# Replacements in a minibinder against a TTHB210-like protein

The target is a TTHB210-like domain-containing protein from Pseudomonadota.

Target sequence: MIHVCRTIAVSLLFGLTTSAIAATENLPLASTLPADVVKISPVVPAMGEHWANPKDLPLGPIYGVSEGRVIFLEFMIDRDTLAKGTSFTDLKSKAGIPLPSVEHVDFDWEPDGHEGYTVPHYDIHLYFVPHNEHMAIKP

Starting binder sequence: QEDEDEREMKKLFEEIKAFAKKKGQDVSSFADAFKFLAENFSDPEARELFQRYYAIMERRARKRRRRQ

Predicted complex (target, then binder):
Amino acid sequence: MIHVCRTIAVSLLFGLTTSAIAATENLPLASTLPADVVKISPVVPAMGEHWANPKDLPLGPIYGVSEGRVIFLEFMIDRDTLAKGTSFTDLKSKAGIPLPSVEHVDFDWEPDGHEGYTVPHYDIHLYFVPHNEHMAIKP
Amino acid sequence: QEDEDEREMKKLFEEIKAFAKKKGQDVSSFADAFKFLAENFSDPEARELFQRYYAIMERRARKRRRRQ
Repeated sequence: MIHVCRTIAVSLLFGLTTSAIAATENLPLASTLPADVVKISPVVPAMGEHWANPKDLPLGPIYGVSEGRVIFLEFMIDRDTLAKGTSFTDLKSKAGIPLPSVEHVDFDWEPDGHEGYTVPHYDIHLYFVPHNEHMAIKP
Repeated sequence: QEDEDEREMKKLFEEIKAFAKKKGQDVSSFADAFKFLAENFSDPEARELFQRYYAIMERRARKRRRRQ
């Protein structure tokens, strides 16, 4: 009884550690993205680099990259398209490889009307890493 | 920092207009600039300009989100 209980507790603790290591190691390498997916920005604070096939812009998919690994999937949807009631079904990666589980989603309003730089839109970020981790990213 | 981003964006827009003019195009807005650069992404100059534009855009968006 006592030996079995201690063994189970050690296994549970080791299992938690294994899950954390597996999640980190499951971040795809940016080098495995399709050849037409290219770096489209330098390191942006709290986000990393943005990579995409430019022909997929502005909608996406857009891939966030930090230290050579994919940390998010992004889509950009303009306000006027949403106001028309257009449905976007089956939004997904075009990477051709499995992506990790989504850790959290940011749905960010980007009005952009200052000096007319871009049309108003939402950025939808599907992060594969915790919020505190990506918020620490520096150029 | 907001003043610096605005100055950088204005300078960048003039660089994009000059690049577009060399390709026989007039670019009159940042929306047109974004589309033009994406369509010309095989050109290294267009790629560099696009990357700078995208980084400034994202940096400015991040500052707006920090406001509480």

Every structure and every effect on binding described here comes from computation rather than experiment.

## The binder's second and third helices

The starting design, our first baseline, has no reliably modelled position on the target, so its contacts are unknown. Is replacing Tyr54 with Leu and Arg59 with Gln, both in its third helix, an upgrade or a downgrade?

A predicted downgrade, and neither replacement is kept. The variant cannot be placed reliably either, so contacts cannot show which change is responsible.

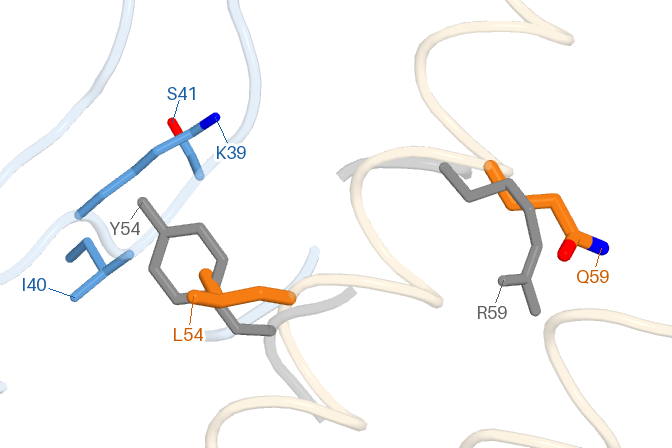
Tyr54 to Leu and Arg59 to Gln, with the old binder overlaid on the new pose, old side chains in gray, new ones in orange, and target Lys39, Ile40 and Ser41 in blue. In every panel, a dashed line is a polar contact in that particular model; the text counts only contacts that most of the models share.

Does Arg59 to Thr, on its own, favour or disfavour binding?

It is predicted to do neither, and Arg59 stays. The docking remains uncertain. Tolerance of this change hints that losing Tyr54 is the costlier part of the previous variant, although Thr and Gln need not behave alike.

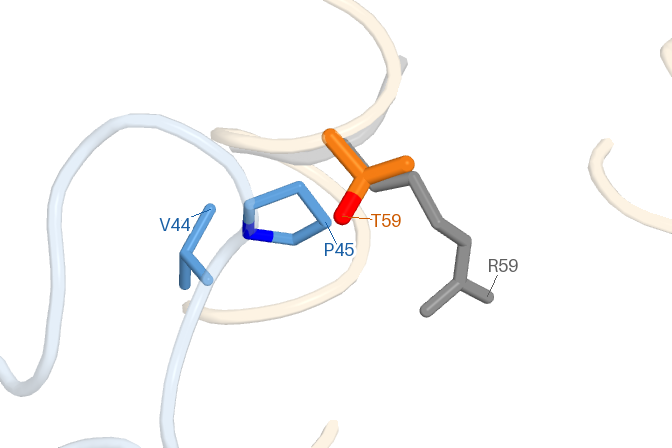
Arg59 to Thr, with target Val44 and Pro45.

Phe34, in the binder's second helix, likewise has no known partners. Does Phe34 to Tyr make a stronger binder than the baseline, or a weaker one?

Neither; predicted binding is equivalent. Adding a hydroxyl to the ring does not settle the binder's position, and Phe34 remains.

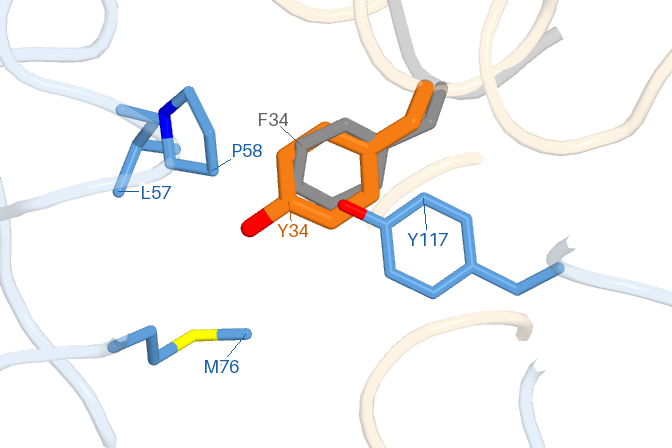
Phe34 to Tyr, with target Leu57, Pro58, Met76 and Tyr117.

Following Arg65 to Lys, near the end of the third helix, how does the binder compare with the baseline?

It is expected to bind comparably, and Arg65 is retained. Both side chains are long and positive, which may explain the similarity, but there are no dependable contacts to compare.

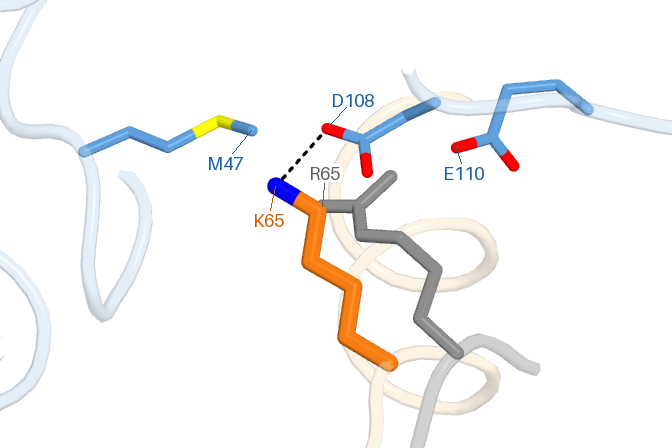
Arg65 to Lys, with target Met47, Asp108 and Glu110.

Is Met57 to Gln, midway along the binder's third helix, an upgrade or a downgrade?

A downgrade in the prediction, so Met57 stays. A polar amide may be a poor substitute for a hydrophobic side chain here, though with neither design firmly placed, this is only a chemical guess.

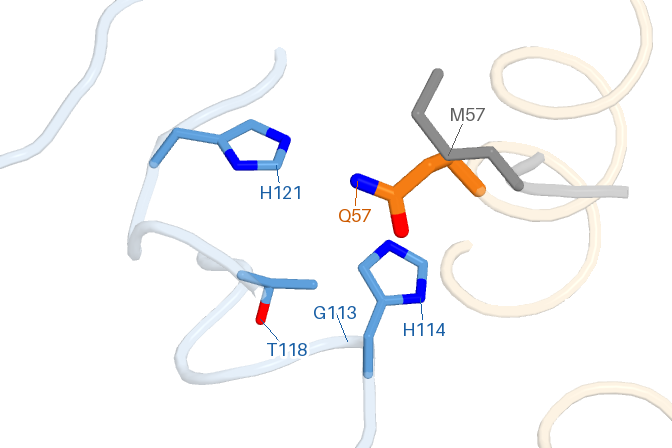
Met57 to Gln, with target Gly113, His114, Thr118 and His121.

At the next binder position, does Glu58 to Asp favour or disfavour binding?

It is predicted to disfavour binding and is dropped. The negative charge now sits on a shorter side chain, but the docking is too uncertain to show why that matters.

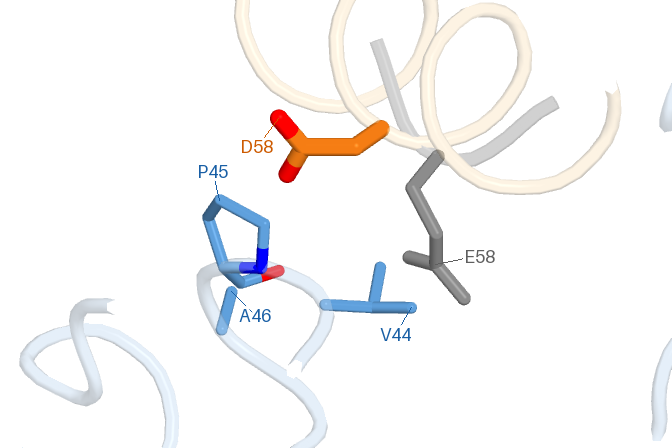
Glu58 to Asp, with the old binder overlaid on the new pose beside target Val44, Pro45 and Ala46.

Glu58 to Arg reverses the charge at the same position. Is this variant a stronger binder than the baseline, or a weaker one?

Neither; its computed binding is about the same, and Glu58 stays. Reversing this charge is not enough to give the binder a definite position.

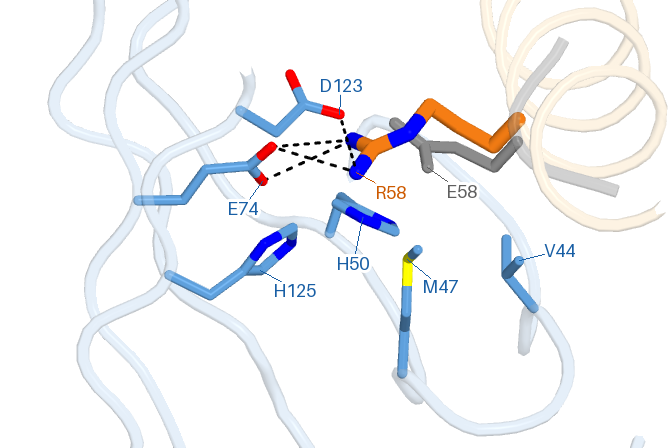
Glu58 to Arg, with target Val44, Met47, His50, Glu74, Asp123 and His125.

Tyr53 also lies in the binder's third helix, with no contacts that can be assigned. Following Tyr53 to Phe, how does the variant compare with the baseline?

It is predicted to bind far better and becomes the new baseline. The binder now docks in a defined way, with Phe53 lying against target Glu115 and Gly116. The only chemical difference is the loss of a hydroxyl. Burying that group is costly when it lacks room or a hydrogen-bond partner, so the plain ring may fit more easily against this target loop.

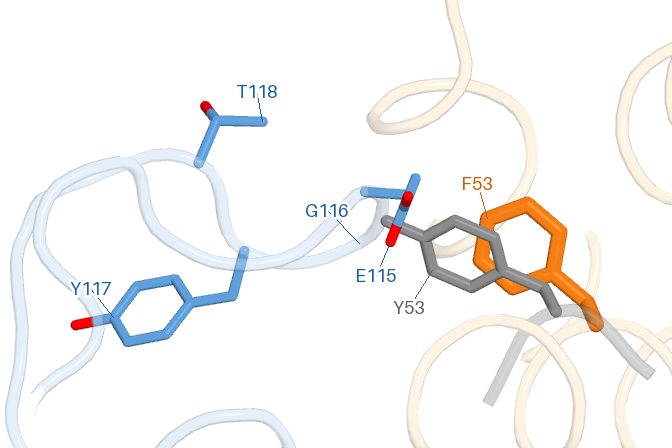
Tyr53 to Phe, with target Glu115, Gly116, Tyr117 and Thr118.

## The target's Pro42 loop and acidic residues

Binder Ala55, in the third helix, rests against target Pro42. Is Ala55 to Gly an upgrade or a downgrade?

A predicted upgrade, and Gly55 joins Phe53 in the baseline. Glycine only grazes target Ser41, Pro42 and Val44, and a backbone hydrogen bond between binder Ala31 and target Glu115 disappears, so the contacts alone do not explain the gain. Glycine usually destabilises a helix, but removing the methyl group may let this one sit more comfortably beside the target loop.

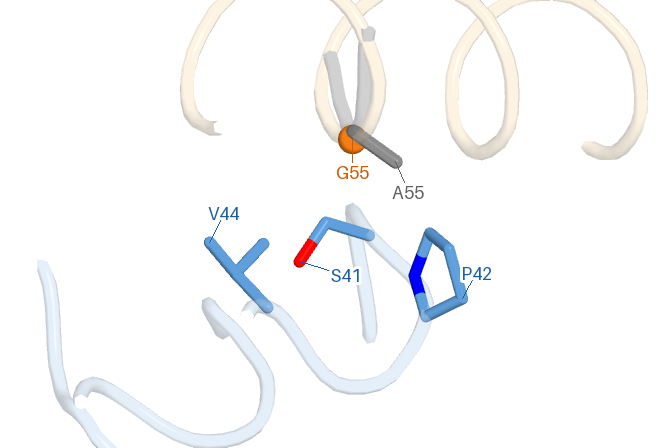
Ala55 to Gly, with target Ser41, Pro42 and Val44.

Binder Arg65 now lies against target Asp108 and forms salt bridges with target Asp108, Glu110 and Asp123. Does Arg65 to Gln favour or disfavour binding?

It disfavours binding in the model, and Arg65 stays. Gln65 only brushes target Asp108 and Glu110, and the salt bridges vanish. The binder also shifts: its Met9 and Phe53 leave target Glu115, its Phe34 leaves target Gly116, and its Met9 and Phe30 meet target Tyr117. The acidic cluster probably needs a positive partner. That also fits the earlier tolerance of Lys, although that comparison lacks a reliable structure.

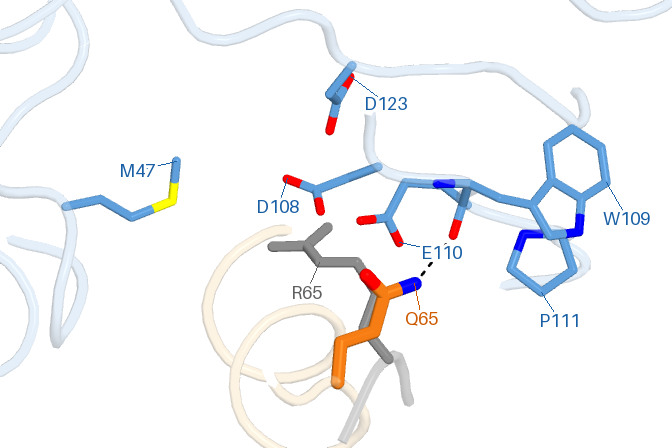
Arg65 to Gln, with target residues including Asp108, Glu110 and Asp123.

The binder's terminal Gln68 makes faint contact with target Trp109 and Pro111. Does Gln68 to Val give a stronger binder or a weaker one?

Neither; it is predicted to bind equivalently and is not carried forward. Val68 has no lasting contact with the target, while binder Arg62 gains contact with target Met47. The tip of the chain appears to contribute little.

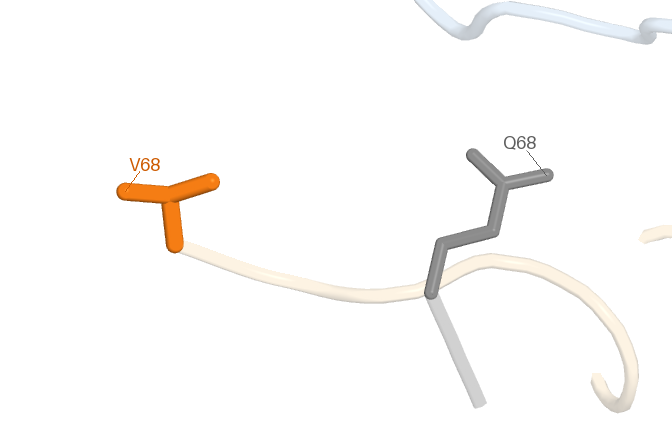
Gln68 to Val, with the old binder overlaid on the new pose and no target residue near enough to draw.

Binder Arg60, in the third helix, lies against target Glu115 and forms a salt bridge with it. Following Arg60 to His, how does the binder compare with the baseline?

It is expected to bind worse, so Arg60 is retained. His60 rests on target Tyr117 instead. Target Glu115 also loses its packing with binder Met9 and Phe30 and ends up near the like charge of binder Glu6. Histidine is shorter than arginine and mostly neutral, so it probably cannot hold this acidic residue in the same way.

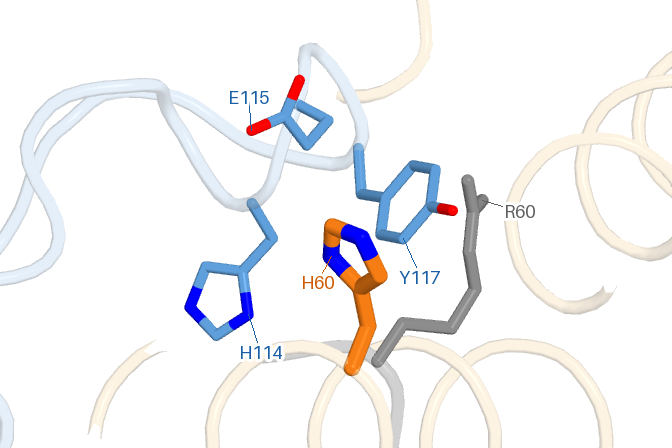
Arg60 to His, with target His114, Glu115 and Tyr117.

Binder Gly55 just skims target Ser41, Pro42 and Val44. Is Gly55 to Ile an upgrade or a downgrade?

A large predicted downgrade, and Gly55 stays. The binder no longer has a reliable docking position. With Gly ahead of Ala and Ile far behind Gly, the likely explanation is space: the helix passes too close to this target loop to accommodate a bulky, branched side chain. Light contact need not mean there is a pocket to fill.

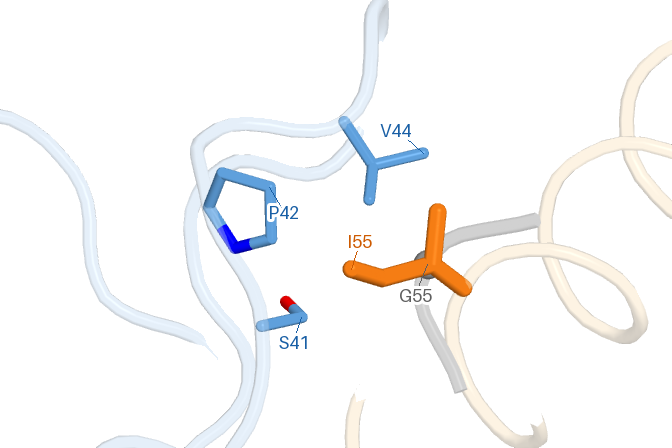
Gly55 to Ile, with target Ser41, Pro42 and Val44.

## Around target Glu110 and the Gly116 loop

Binder Ala38, in the second helix, brushes target Pro54, and binder Ala61, in the third, brushes target Glu110 and His114. Do Ala38 to Gly and Ala61 to Gly together favour or disfavour binding?

They are predicted to disfavour it strongly, and both are discarded. The glycines keep faint contact with target Pro54 and Glu110 respectively, but position 61 loses target His114, and binder Arg60 stops packing against target Glu115. These changes seem small for so large a drop. Extra glycines may loosen the helices, though the two effects cannot be separated.

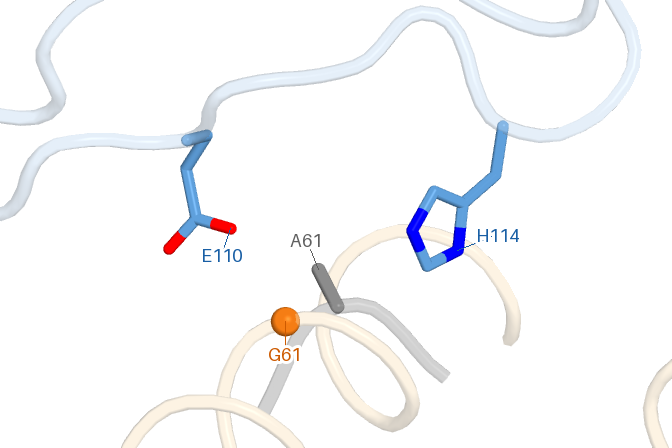
Ala61 to Gly, with target Glu110 and His114.

Binder Ala31, in the second helix, only just reaches target Glu115 and Gly116. Is the Ala31 to Asp variant a stronger binder than the baseline, or a weaker one?

A stronger one by prediction, and Asp31 enters the baseline. It forms hydrogen bonds with the backbone of target Gly116 and Tyr117 and with target Thr118, while nestling against Gly116 and Thr118. Binder Met57 gains contact with target Glu115, which loses its packing with binder Arg60 and its salt bridge with binder Arg64. A short carboxylate is well suited to accepting hydrogen bonds from a loop's backbone NH groups, and this probably outweighs the losses.

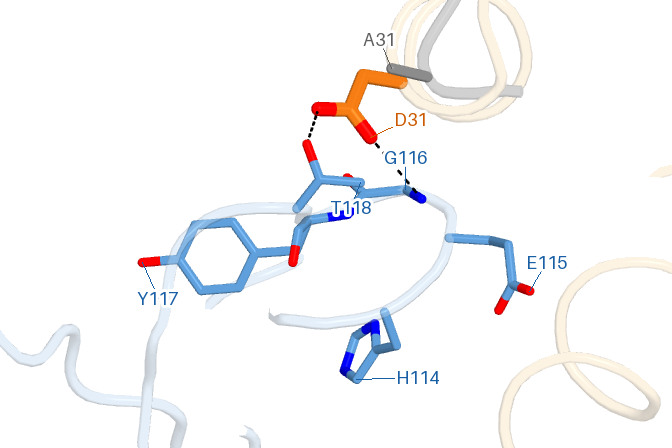
Ala31 to Asp, with the target stretch from His114 to Thr118.

Binder Ala61 now lightly touches target Glu110, and binder Gln68 grazes target Met135. Following Ala61 to Arg and Gln68 to Met, how does the binder compare with the baseline?

Its predicted binding is worse, and neither replacement is kept. Arg61 lies against target Glu110 and His114 and forms salt bridges with target Glu110 and Asp123, while Met68 finds no stable partner. These contacts do not account for the decline. Arg61 might compete with binder Arg65 for the same acids, but a cost from Met68 cannot be excluded.

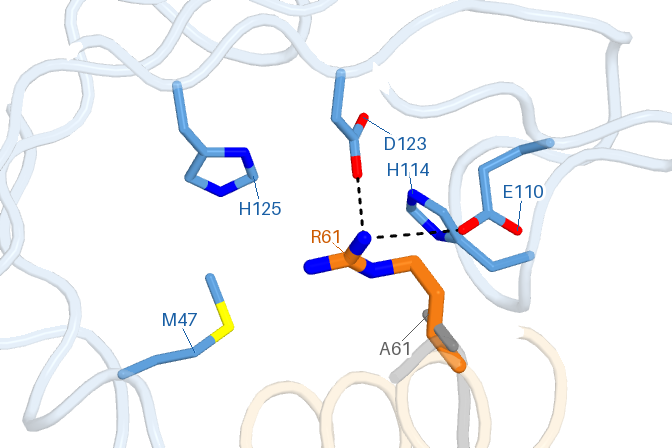
Ala61 to Arg, with target Met47, Glu110, His114, Asp123 and His125.

## The target surface from Val38 to Pro54

Binder Glu58 rests on target Val44 and His50, close to the negative charges of target Glu74 and Asp123. One helical turn along, binder Arg62 lies against target Pro45 and hydrogen-bonds to its backbone. Is Glu58 to Gln with Arg62 to His an upgrade or a downgrade?

A predicted upgrade, and both pass into the baseline. Gln58 keeps the same packing without the nearby like charges. His62 gives up the hydrogen bond but lies against both target Pro45 and Ala46. Relief of repulsion with little change in shape is a plausible reason. However, Arg58 also removes the negative charge and brings no predicted gain in the starting design, and His62 is never tested alone, so neither replacement can claim the credit.

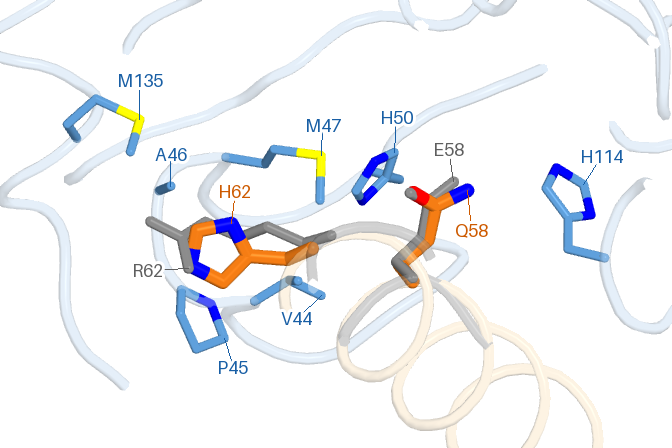
Glu58 to Gln and Arg62 to His, with target residues including Val44, Pro45, Ala46 and His50.

Phe41, in the loop between the binder's second and third helices, sits against target Val38, Ile40 and Pro54. Does Phe41 to Tyr favour or disfavour binding?

It does neither in the model, and Phe41 remains. Tyr41 keeps the same hydrophobic partners and adds a hydrogen bond to the backbone of target Lys39. That bond may only repay the cost of taking the hydroxyl out of water.

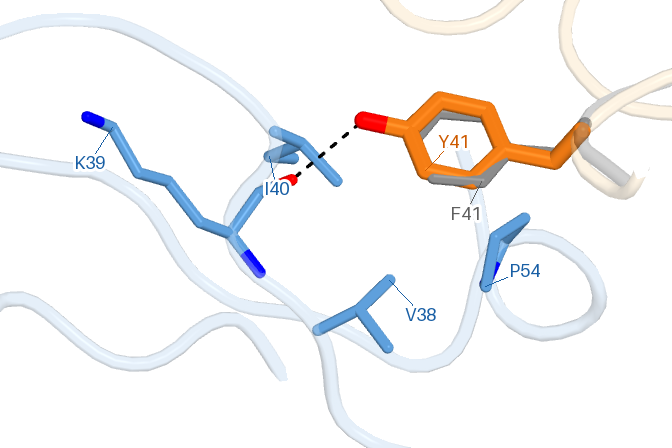
Phe41 to Tyr, with target Val38, Lys39, Ile40 and Pro54.

## The whole interface

The best design carries Ala31 to Asp, Tyr53 to Phe, Ala55 to Gly, Glu58 to Gln and Arg62 to His. It is predicted to bind far better than the starting design, with a confidently modelled interface.

Final binder sequence: QEDEDEREMKKLFEEIKAFAKKKGQDVSSFDDAFKFLAENFSDPEARELFQRFYGIMQRRAHKRRRRQ

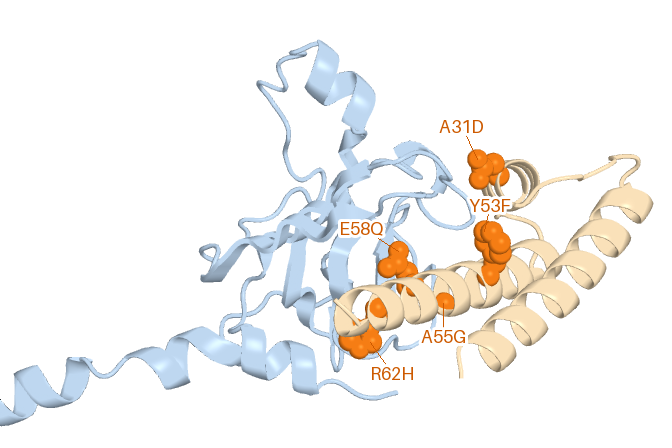
The final complex, with the target in pale blue, the binder in pale orange and the side chains that differ from the start as orange spheres.

What does this target want from a binder?

At the target's Gly116 loop, the predictions favour a hydrogen-bond acceptor, binder Asp31, along with hydrophobic packing from binder Met9, Phe30, Phe34, Phe53 and Met57. Position 53 does much better with Phe than with Tyr. Around target Ile40, the favoured design presents the aromatic rings of Phe41, Phe50 and Tyr54, and its Gln51 hydrogen-bonds to the backbone of target Lys39, though not all of these are tested individually.

Along the binder's third helix, the predictions favour the smallest possible residue at position 55, and Gln58 and His62 as a pair. They also favour positive charges at position 60, facing target Glu115, and position 65, facing target Asp108, Glu110 and Asp123.

They weigh against bulk at binder position 55, loss of either positive charge, and paired glycines at 38 and 61. In the starting design they also disfavour Gln57, Asp58, and Leu54 combined with Gln59. Extra polar contacts are no guarantee: the variants carrying Tyr41 and Arg61 both add them, and neither improves predicted binding.